# Swapping side chains on a minibinder for a DUF6932 protein

The target is a DUF6932 family protein from Comamonadaceae, or possibly one domain of it.

Target sequence: MKVDAPPLLPAGIHHLTSFALKELAVDAFPADTRRGELLGKFLAWREALRSLGVGGIAWIDGSFLTSKIGPDDIDLIFWSPSFISPLNSNQERLLASLLDKAACRALFDLDVYCESPPPHMVMHREAYWKGLFGFGHDGRTAKGIAEVVI

Starting binder: SEEEEEEFELGKLILEFLFTIILKVFLSDSAFSYHKGSRDRLQKIKNEFMEELNELDEDADLEELVELFRRYFRRLFEEVREYSEEEDEDEDED

Structure prediction before any mutation:
């Protein structure tokens, strides 16, 4: 198993703008062009969702939020997508692709987990992901999660 | 099969739309501030992507679509990242 690189955020959930995320995970690593590319893909994925009138909250984790050189992807949970209006058939197929794990991985280097729990399950689902995203691979070393608006 | 052909054509339409969105992101004054650089050069990269996408071999598969998209995304990102003012305007023929 790989040893985790030091996390960029202390324990907890940290609300960041996309600009703050860029400063934290990209600008701090000027020699690592991979990080700029990953952020660009994330922002494009987000803008595609926004073009459909789809928004929500993302929790971001993984090696992108560590000091690892050349991270492979961005891991995120997309919470409770909101919709401004109904989508037509073509828009629904585009949305399905934007939420499809294999497609997001292939096109955007994003590992997307979509969660829309009913109200009585919200606490349980959040606890689950805090347990996975809020700790290193050892399951005990705490690390921070970035929360970004989609 | 007819289903596979429909999925491939839908994939092409989706990638054309996504690349248009990507160009919009890179040209905007959003927090992702890579819009500096030649607008004409960025548009040229998009046009080359669209042309190559439509010229893909009849035997091309979804993996080739993905690889084409990834290659052109990288080209677009590198162009935005390597921002510089055009010194050549003074060196070009007036």
């Amino acid at each position: 198993m790989k040893v985790d690189a030091p996390p960029l955020l202390p324990a907890g959930i940290h609300h960041l703008t996309s600009f703050a995320l860029k400063e934290l995970a990209v600008d701090a690593f000027p020699a690592d062009t991979r990080r700029g590319e990953l952020l660009g893909k994330f922002l494009a994925w987000r803008e595609a969702l926004r073009s459909l009138g789809v928004g929500g909250i993302a929790w971001i984790d993984g090696s992108f939020l560590t000091s690892k050189i050349g991270p492979d992807d961005i891991d995120l949970i997309f919470w409770s997508p909101s919709f401004i209006s109904p989508l037509n058939s073509n828009q629904e197929r585009l949305l399905a692709s934007l939420l499809d794990k294999a497609a997001c991985r292939a096109l955007f280097d994003l590992d997307v987990y979509c969660e829309s729990p009913p109200p009585h399950m919200v606490m349980h689902r959040e606890a689950y992901w805090k347990g996975l995203f809020g700790f290193g691979h050892d399951g005990r070393t705490a690390k921070g999660i970035a929360e970004v608006v989609i | 099969s007819e289903e596979e052909e429909e999925e491939f054509e839908l994939g092409k339409l989706i990638l054309e739309f996504l690349f248009t969105i990507i160009l919009k992101v890179f040209l905007s004054d959003s927090a992702f501030s890579y819009h500096k650089g030649s607008r004409d050069r960025l548009q040229k990269i998009k046009n080359e992507f669209m042309e190559e996408l439509n010229e893909l071999d009849e035997d091309a598969d979804l993996e080739e679509l993905v690889e084409l998209f990834r290659r052109y995304f990288r080209r677009l990102f590198e162009e935005v990242r390597e921002y510089s003012e055009e010194e050549d305007e003074d060196e070009d023929e007036d």

The 94-residue binder lays its first and third helices, along with a loop, against a largely helical surface. Helix 1 covers target Ala44, Ala48, Leu94, Leu107 and Phe108, while helix 3 runs from target Ala106 to Thr33. Salt bridges join binder Lys24, Arg70 and Arg74 to target Glu47, Asp109 and Glu37, respectively.

All structures and binding effects here are computed, not measured, and may be mistaken. Each round alters the best design so far, called the parent, and every swap is in the binder.

## Round 1

Leucine 15, which rests against target Leu107 from helix 1, changes to serine. The swap is computed to be strongly unfavorable, and the parent stays. The variant cannot be placed reliably, so its contacts are unknown. A small polar serine probably leaves a hydrophobic patch poorly covered.

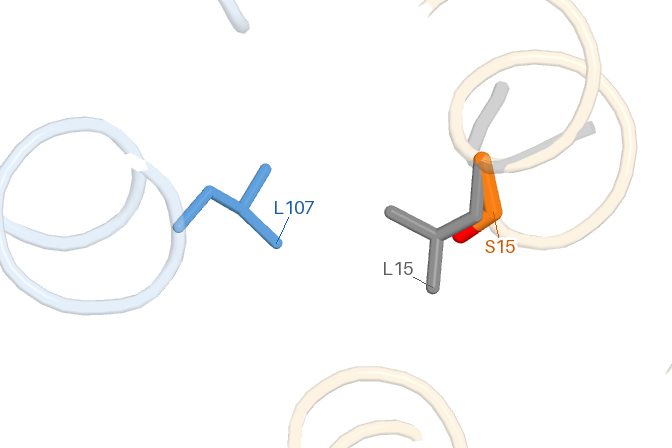
Leucine 15 to serine beside target Leu107, with the old side chain gray, the new one orange and target residues blue. In every panel, a dashed line is a polar contact in that particular model; the description keeps to bonds found in a majority of the models.

## Round 2

In helix 1, leucine 10 lies against target Arg93 and is swapped to phenylalanine. The modelled interface improves, making this the new parent. Phe10 keeps Arg93 and also reaches target Asn90. A broad aromatic face may cover the long arginine side chain better than leucine does.

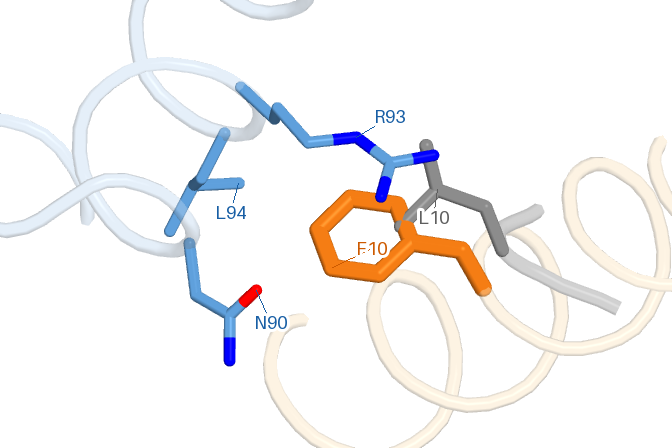
Leucine 10 to phenylalanine, with target Asn90, Arg93 and Leu94.

## Round 3

Phenylalanine 26, which only grazes target Gly40 from helix 1, becomes tyrosine. The variant is predicted to bind more weakly and is dropped. Tyr26 grazes the same glycine, but binder Phe73 loses its packing on target Glu37. The added hydroxyl may disturb how the binder's helices sit together.

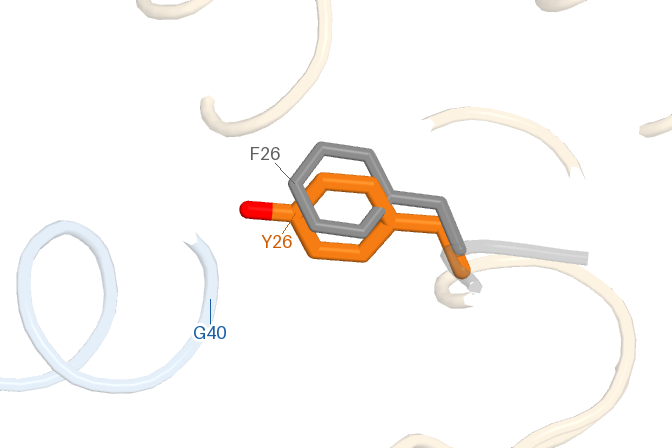
Phenylalanine 26 to tyrosine, near target Gly40.

## Round 4

The swap is phenylalanine 73 to leucine, at a helix 3 position that leans on target Glu37 and Lys41. The modelled interface deteriorates sharply, so the parent stands.

Leu73 holds only Lys41. Binder Phe77 shifts from target Gly36 toward Lys41, and binder Arg74 loses its bridge to Glu37, though it also leaves the like-charged target Arg34. The ring seems to position this whole stretch of helix.

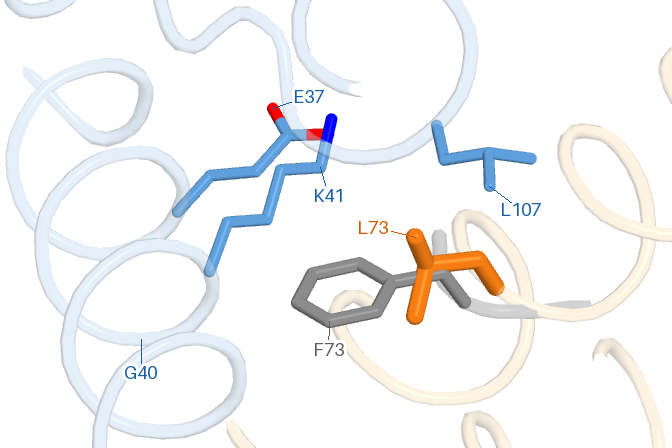
Phenylalanine 73 to leucine, with target Glu37, Gly40, Lys41 and Leu107.

## Round 5

Valine 66 in helix 3, touching target Ala106 and Leu107, becomes isoleucine. Predicted binding is essentially unchanged, and valine stays. Ile66 meets the same two residues, suggesting that the extra carbon fits but adds little.

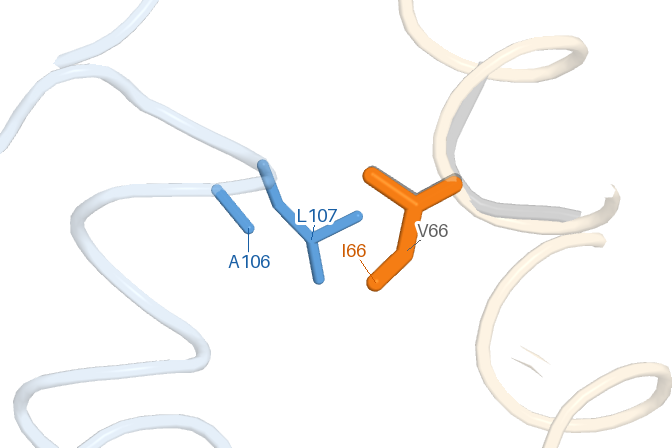
Valine 66 to isoleucine, beside target Ala106 and Leu107.

## Round 6

This round pairs phenylalanine 10 to leucine with phenylalanine 77 to asparagine. Phe10 contacts target Asn90 and Arg93, while Phe77, in helix 3, covers target Gly36 and Glu37. The pair is computed to be highly unfavorable and is discarded.

No trustworthy binding arrangement emerges. Since the starting design docks with Leu10 and differs from this variant only at position 77, the small polar asparagine is the likely cause.

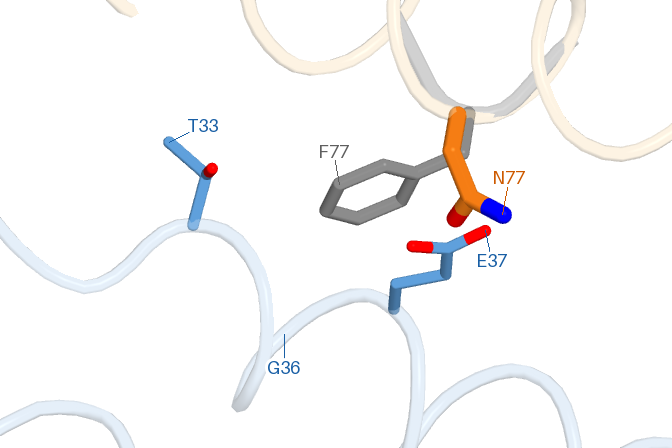
Phenylalanine 77 to asparagine, with the variant overlaid on the parent's pose beside target Thr33, Gly36 and Glu37.

## Round 7

Helix 1 takes two swaps, glutamate 6 to methionine and phenylalanine 26 to leucine. The old residues just brush target Arg93 and Gly40, respectively. Binding is predicted to be much weaker, and the parent is kept.

Neither replacement keeps a steady target contact, and binder Phe73 slips off target Glu37, as in round 3. Lost charge attraction or lost support for helix 3 could be responsible, but the swaps are not tested separately.

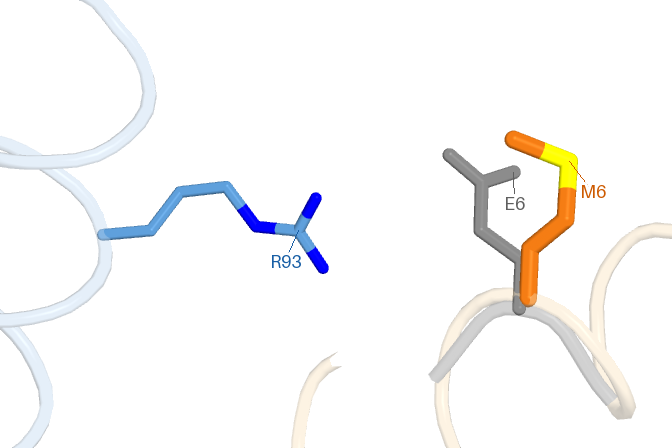
Glutamate 6 to methionine, near target Arg93.

## Round 8

In the loop, aspartate 29 becomes arginine and phenylalanine 32 becomes glutamine. Asp29 skims target Leu43, whereas Phe32 nestles against target Gly40 and Leu43. The modelled interface deteriorates greatly, and both swaps are dropped.

Arg29 still skims Leu43, but Gln32 makes no lasting contact. Binder Phe10, Lys24 and Phe73 also lose their links to target Asn90, Glu47 and Glu37, respectively. Removing a hydrophobic anchor is a plausible cause, though the charge reversal may contribute.

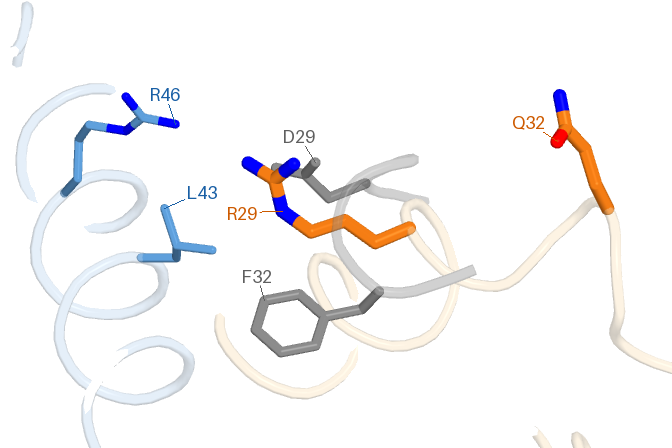
Phenylalanine 32 to glutamine and aspartate 29 to arginine, with the parent overlaid on the new pose near target Leu43 and Arg46.

## Round 9

Alanine 31, a loop residue touching target Lys22, changes to serine, and serine 84, which sits clear of the target in helix 3, changes to lysine. The pair is computed to be about neutral and is not kept. Ser31 preserves the Lys22 contact and Lys84 finds no partner, so the interface appears largely undisturbed.

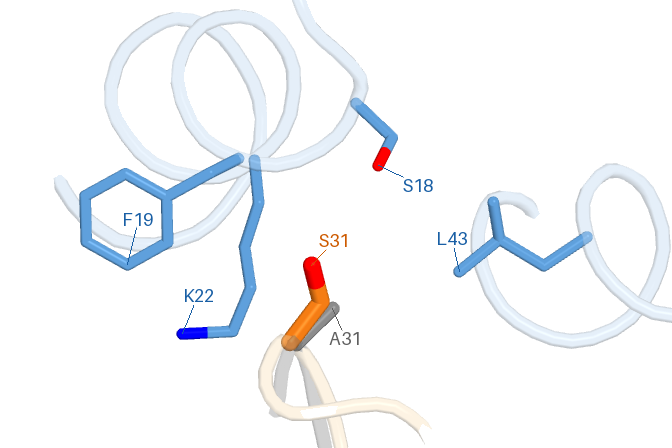
Alanine 31 to serine, with target Ser18, Phe19, Lys22 and Leu43.

## Round 10

Phenylalanine 77, lying over target Gly36 and Glu37, is swapped to methionine. The variant is predicted to bind far more weakly, leaving the parent in place.

Met77 touches only Glu37, and binder Arg74 loses both its bridge to that residue and its proximity to target Arg34. Hydrophobicity alone seems insufficient. Glycine leaves the helix backbone exposed, and a flat ring probably covers it better than a flexible chain.

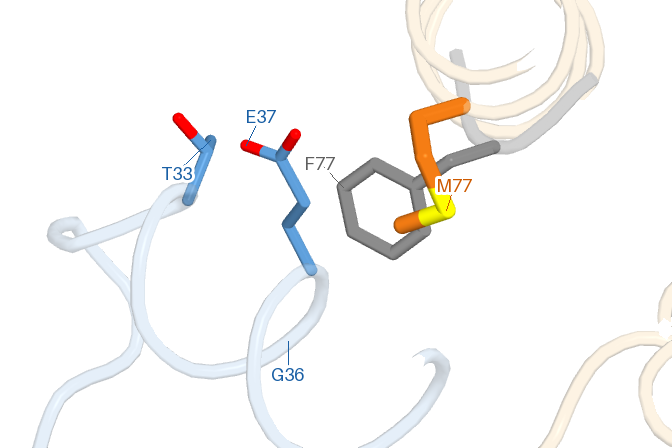
Phenylalanine 77 to methionine, with target Thr33, Gly36 and Glu37.

## Round 11

Isoleucine 14 in helix 1 becomes leucine, and phenylalanine 73 becomes tyrosine. Ile14 contacts target Leu94, and Phe73 contacts target Glu37 and Lys41. The combination is predicted to bind more tightly and becomes the parent.

Leu14 adds target Ser97, while Tyr73 keeps the ring's packing and hydrogen-bonds to the backbone of Glu37 and Lys41. Binder Phe17 gains target Ala48 and Leu52, and binder Phe10 trades target Asn90 for Leu94. Both closer packing and the new hydrogen bonds may help, so neither swap can claim the gain alone.

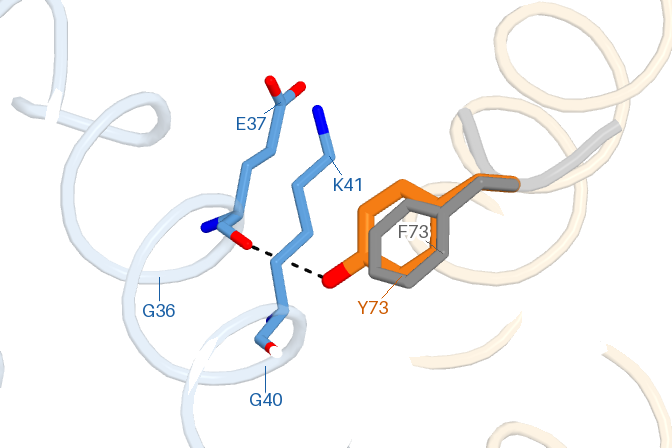
Phenylalanine 73 to tyrosine, with target Gly36, Glu37, Gly40 and Lys41.

## Round 12

Phenylalanine 77, now spanning target Thr33, Gly36 and Glu37, changes to glutamine. This is computed to be very unfavorable, and the parent remains.

Gln77 retains only Glu37. Binder Tyr73 loses its hydrogen bond to that residue, and binder Ile21 and Phe32 come away from target Ala44 and Leu43, respectively. Like asparagine and methionine, glutamine lacks the flat ring this patch appears to need.

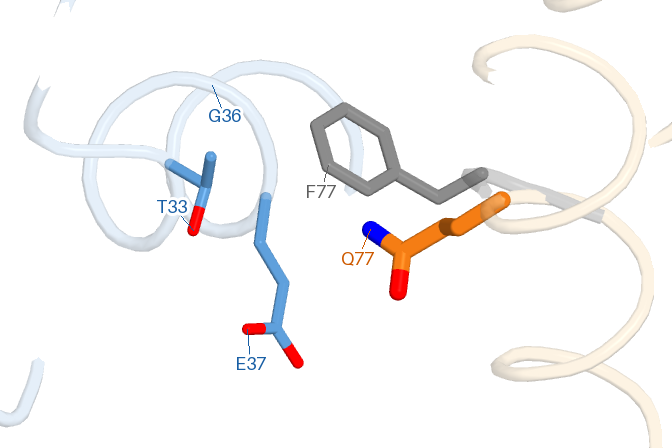
Phenylalanine 77 to glutamine, with target Thr33, Gly36 and Glu37.

## Round 13

Leucine 18 and isoleucine 22, both in helix 1, each change to tyrosine. Leu18 sits against target Phe108, and Ile22 lightly touches target Ala44. The modelled interface deteriorates markedly, so neither is adopted.

Tyr18 adds target Leu98 and Leu107. Tyr22 packs against target Lys41, Ala44 and Phe108 and hydrogen-bonds to the Leu107 backbone. However, binder Phe10, Phe17 and Val66 lose target Leu94, Leu52 and Ala106, respectively. The added bulk may prop the surfaces apart, so new local contacts need not mean a better fit.

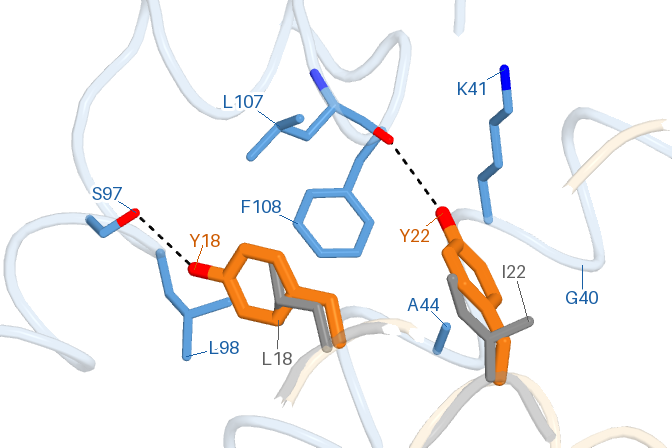
Leucine 18 and isoleucine 22 to tyrosine, with target Lys41, Ala44, Leu98, Leu107 and Phe108 among the residues drawn.

## Round 14

The swaps are leucine 13 to glutamate and isoleucine 22 to methionine, both in helix 1. Leu13 has no regular target partner, and Ile22 grazes target Ala44. Predicted binding is weaker, and the parent carries on.

Glu13 just reaches target Arg93 and Met22 still grazes Ala44, while binder Phe10 loses target Leu94 and binder Val66 loses target Leu107. The contacts do not reveal which swap loosens this packing.

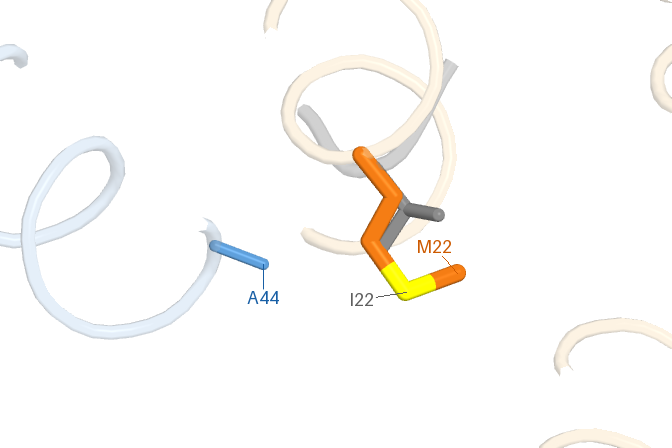
Isoleucine 22 to methionine, near target Ala44.

## Round 15

Aspartate 61, a loop residue with no steady hold on the target, becomes proline. The modelled interface is about as good as before, and aspartate stays. Pro61 also makes no contact, and the loop apparently accommodates its rigid ring.

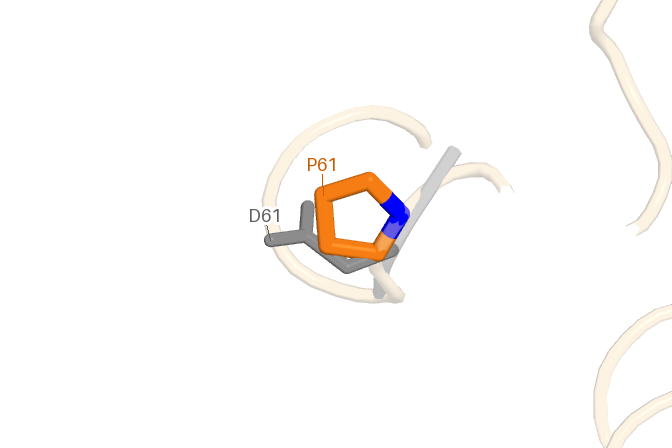
Aspartate 61 to proline, with no target residue close enough to draw.

## Round 16

In helix 3, tyrosine 83 has no lasting target contact and is swapped to alanine. Predicted binding hardly moves, so the parent is retained. Ala83 is also clear of the target, which probably explains why removing this ring matters so little.

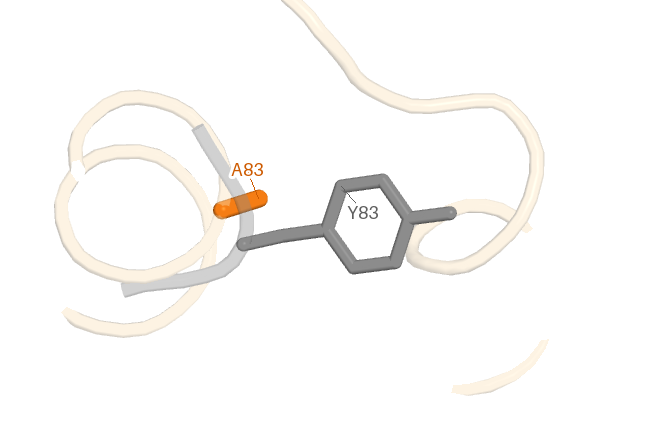
Tyrosine 83 to alanine, with no target residue in drawing range.

## Round 17

Phenylalanine 8, a helix 1 residue without a steady target partner, changes to leucine. The swap is computed to be roughly neutral and is not carried forward. Leu8 likewise finds no partner, suggesting that the interface does not depend on this ring.

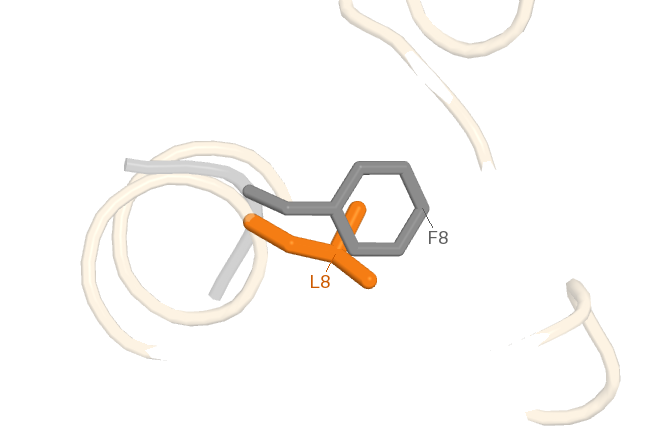
Phenylalanine 8 to leucine, with no target residue near enough to show.

## The resulting design

The best design comes from round 11 and carries leucine 10 to phenylalanine, isoleucine 14 to leucine and phenylalanine 73 to tyrosine. It is predicted to bind much more tightly than the start, with a confidently modelled interface.

Final binder: SEEEEEEFEFGKLLLEFLFTIILKVFLSDSAFSYHKGSRDRLQKIKNEFMEELNELDEDADLEELVELFRRYYRRLFEEVREYSEEEDEDEDED

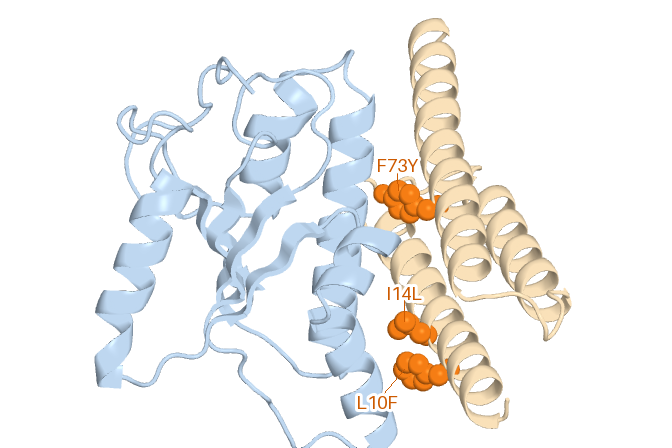
The final complex, with the target pale blue, the binder pale orange and side chains that differ from the start as orange spheres.

## What this target wants

On helix 3, the predictions favor aromatic rings against the target helix running from Thr33 to Lys41: phenylalanine at binder position 77 and a ring at 73, where tyrosine adds backbone hydrogen bonds. Binder Phe32 appears to anchor the loop around target Gly40 and Leu43.

On helix 1, they favor phenylalanine at position 10 over target Arg93 and Leu94, and medium-sized hydrophobic residues at 14, 15 and 18 against target Leu94, Leu107 and Phe108. Valine or isoleucine suits binder position 66. Around this core, the final model pairs binder Glu6 and Glu7 with target Arg93, and keeps the salt bridges of binder Lys24, Arg70 and Arg74.

The predictions argue against serine at binder position 15, giving up the rings at 73 or 77, crowding 18 and 22 with two tyrosines, or replacing Phe26 just because its contact is light. Positions 8, 61 and 83 tolerate the swaps tried but offer no computed gain.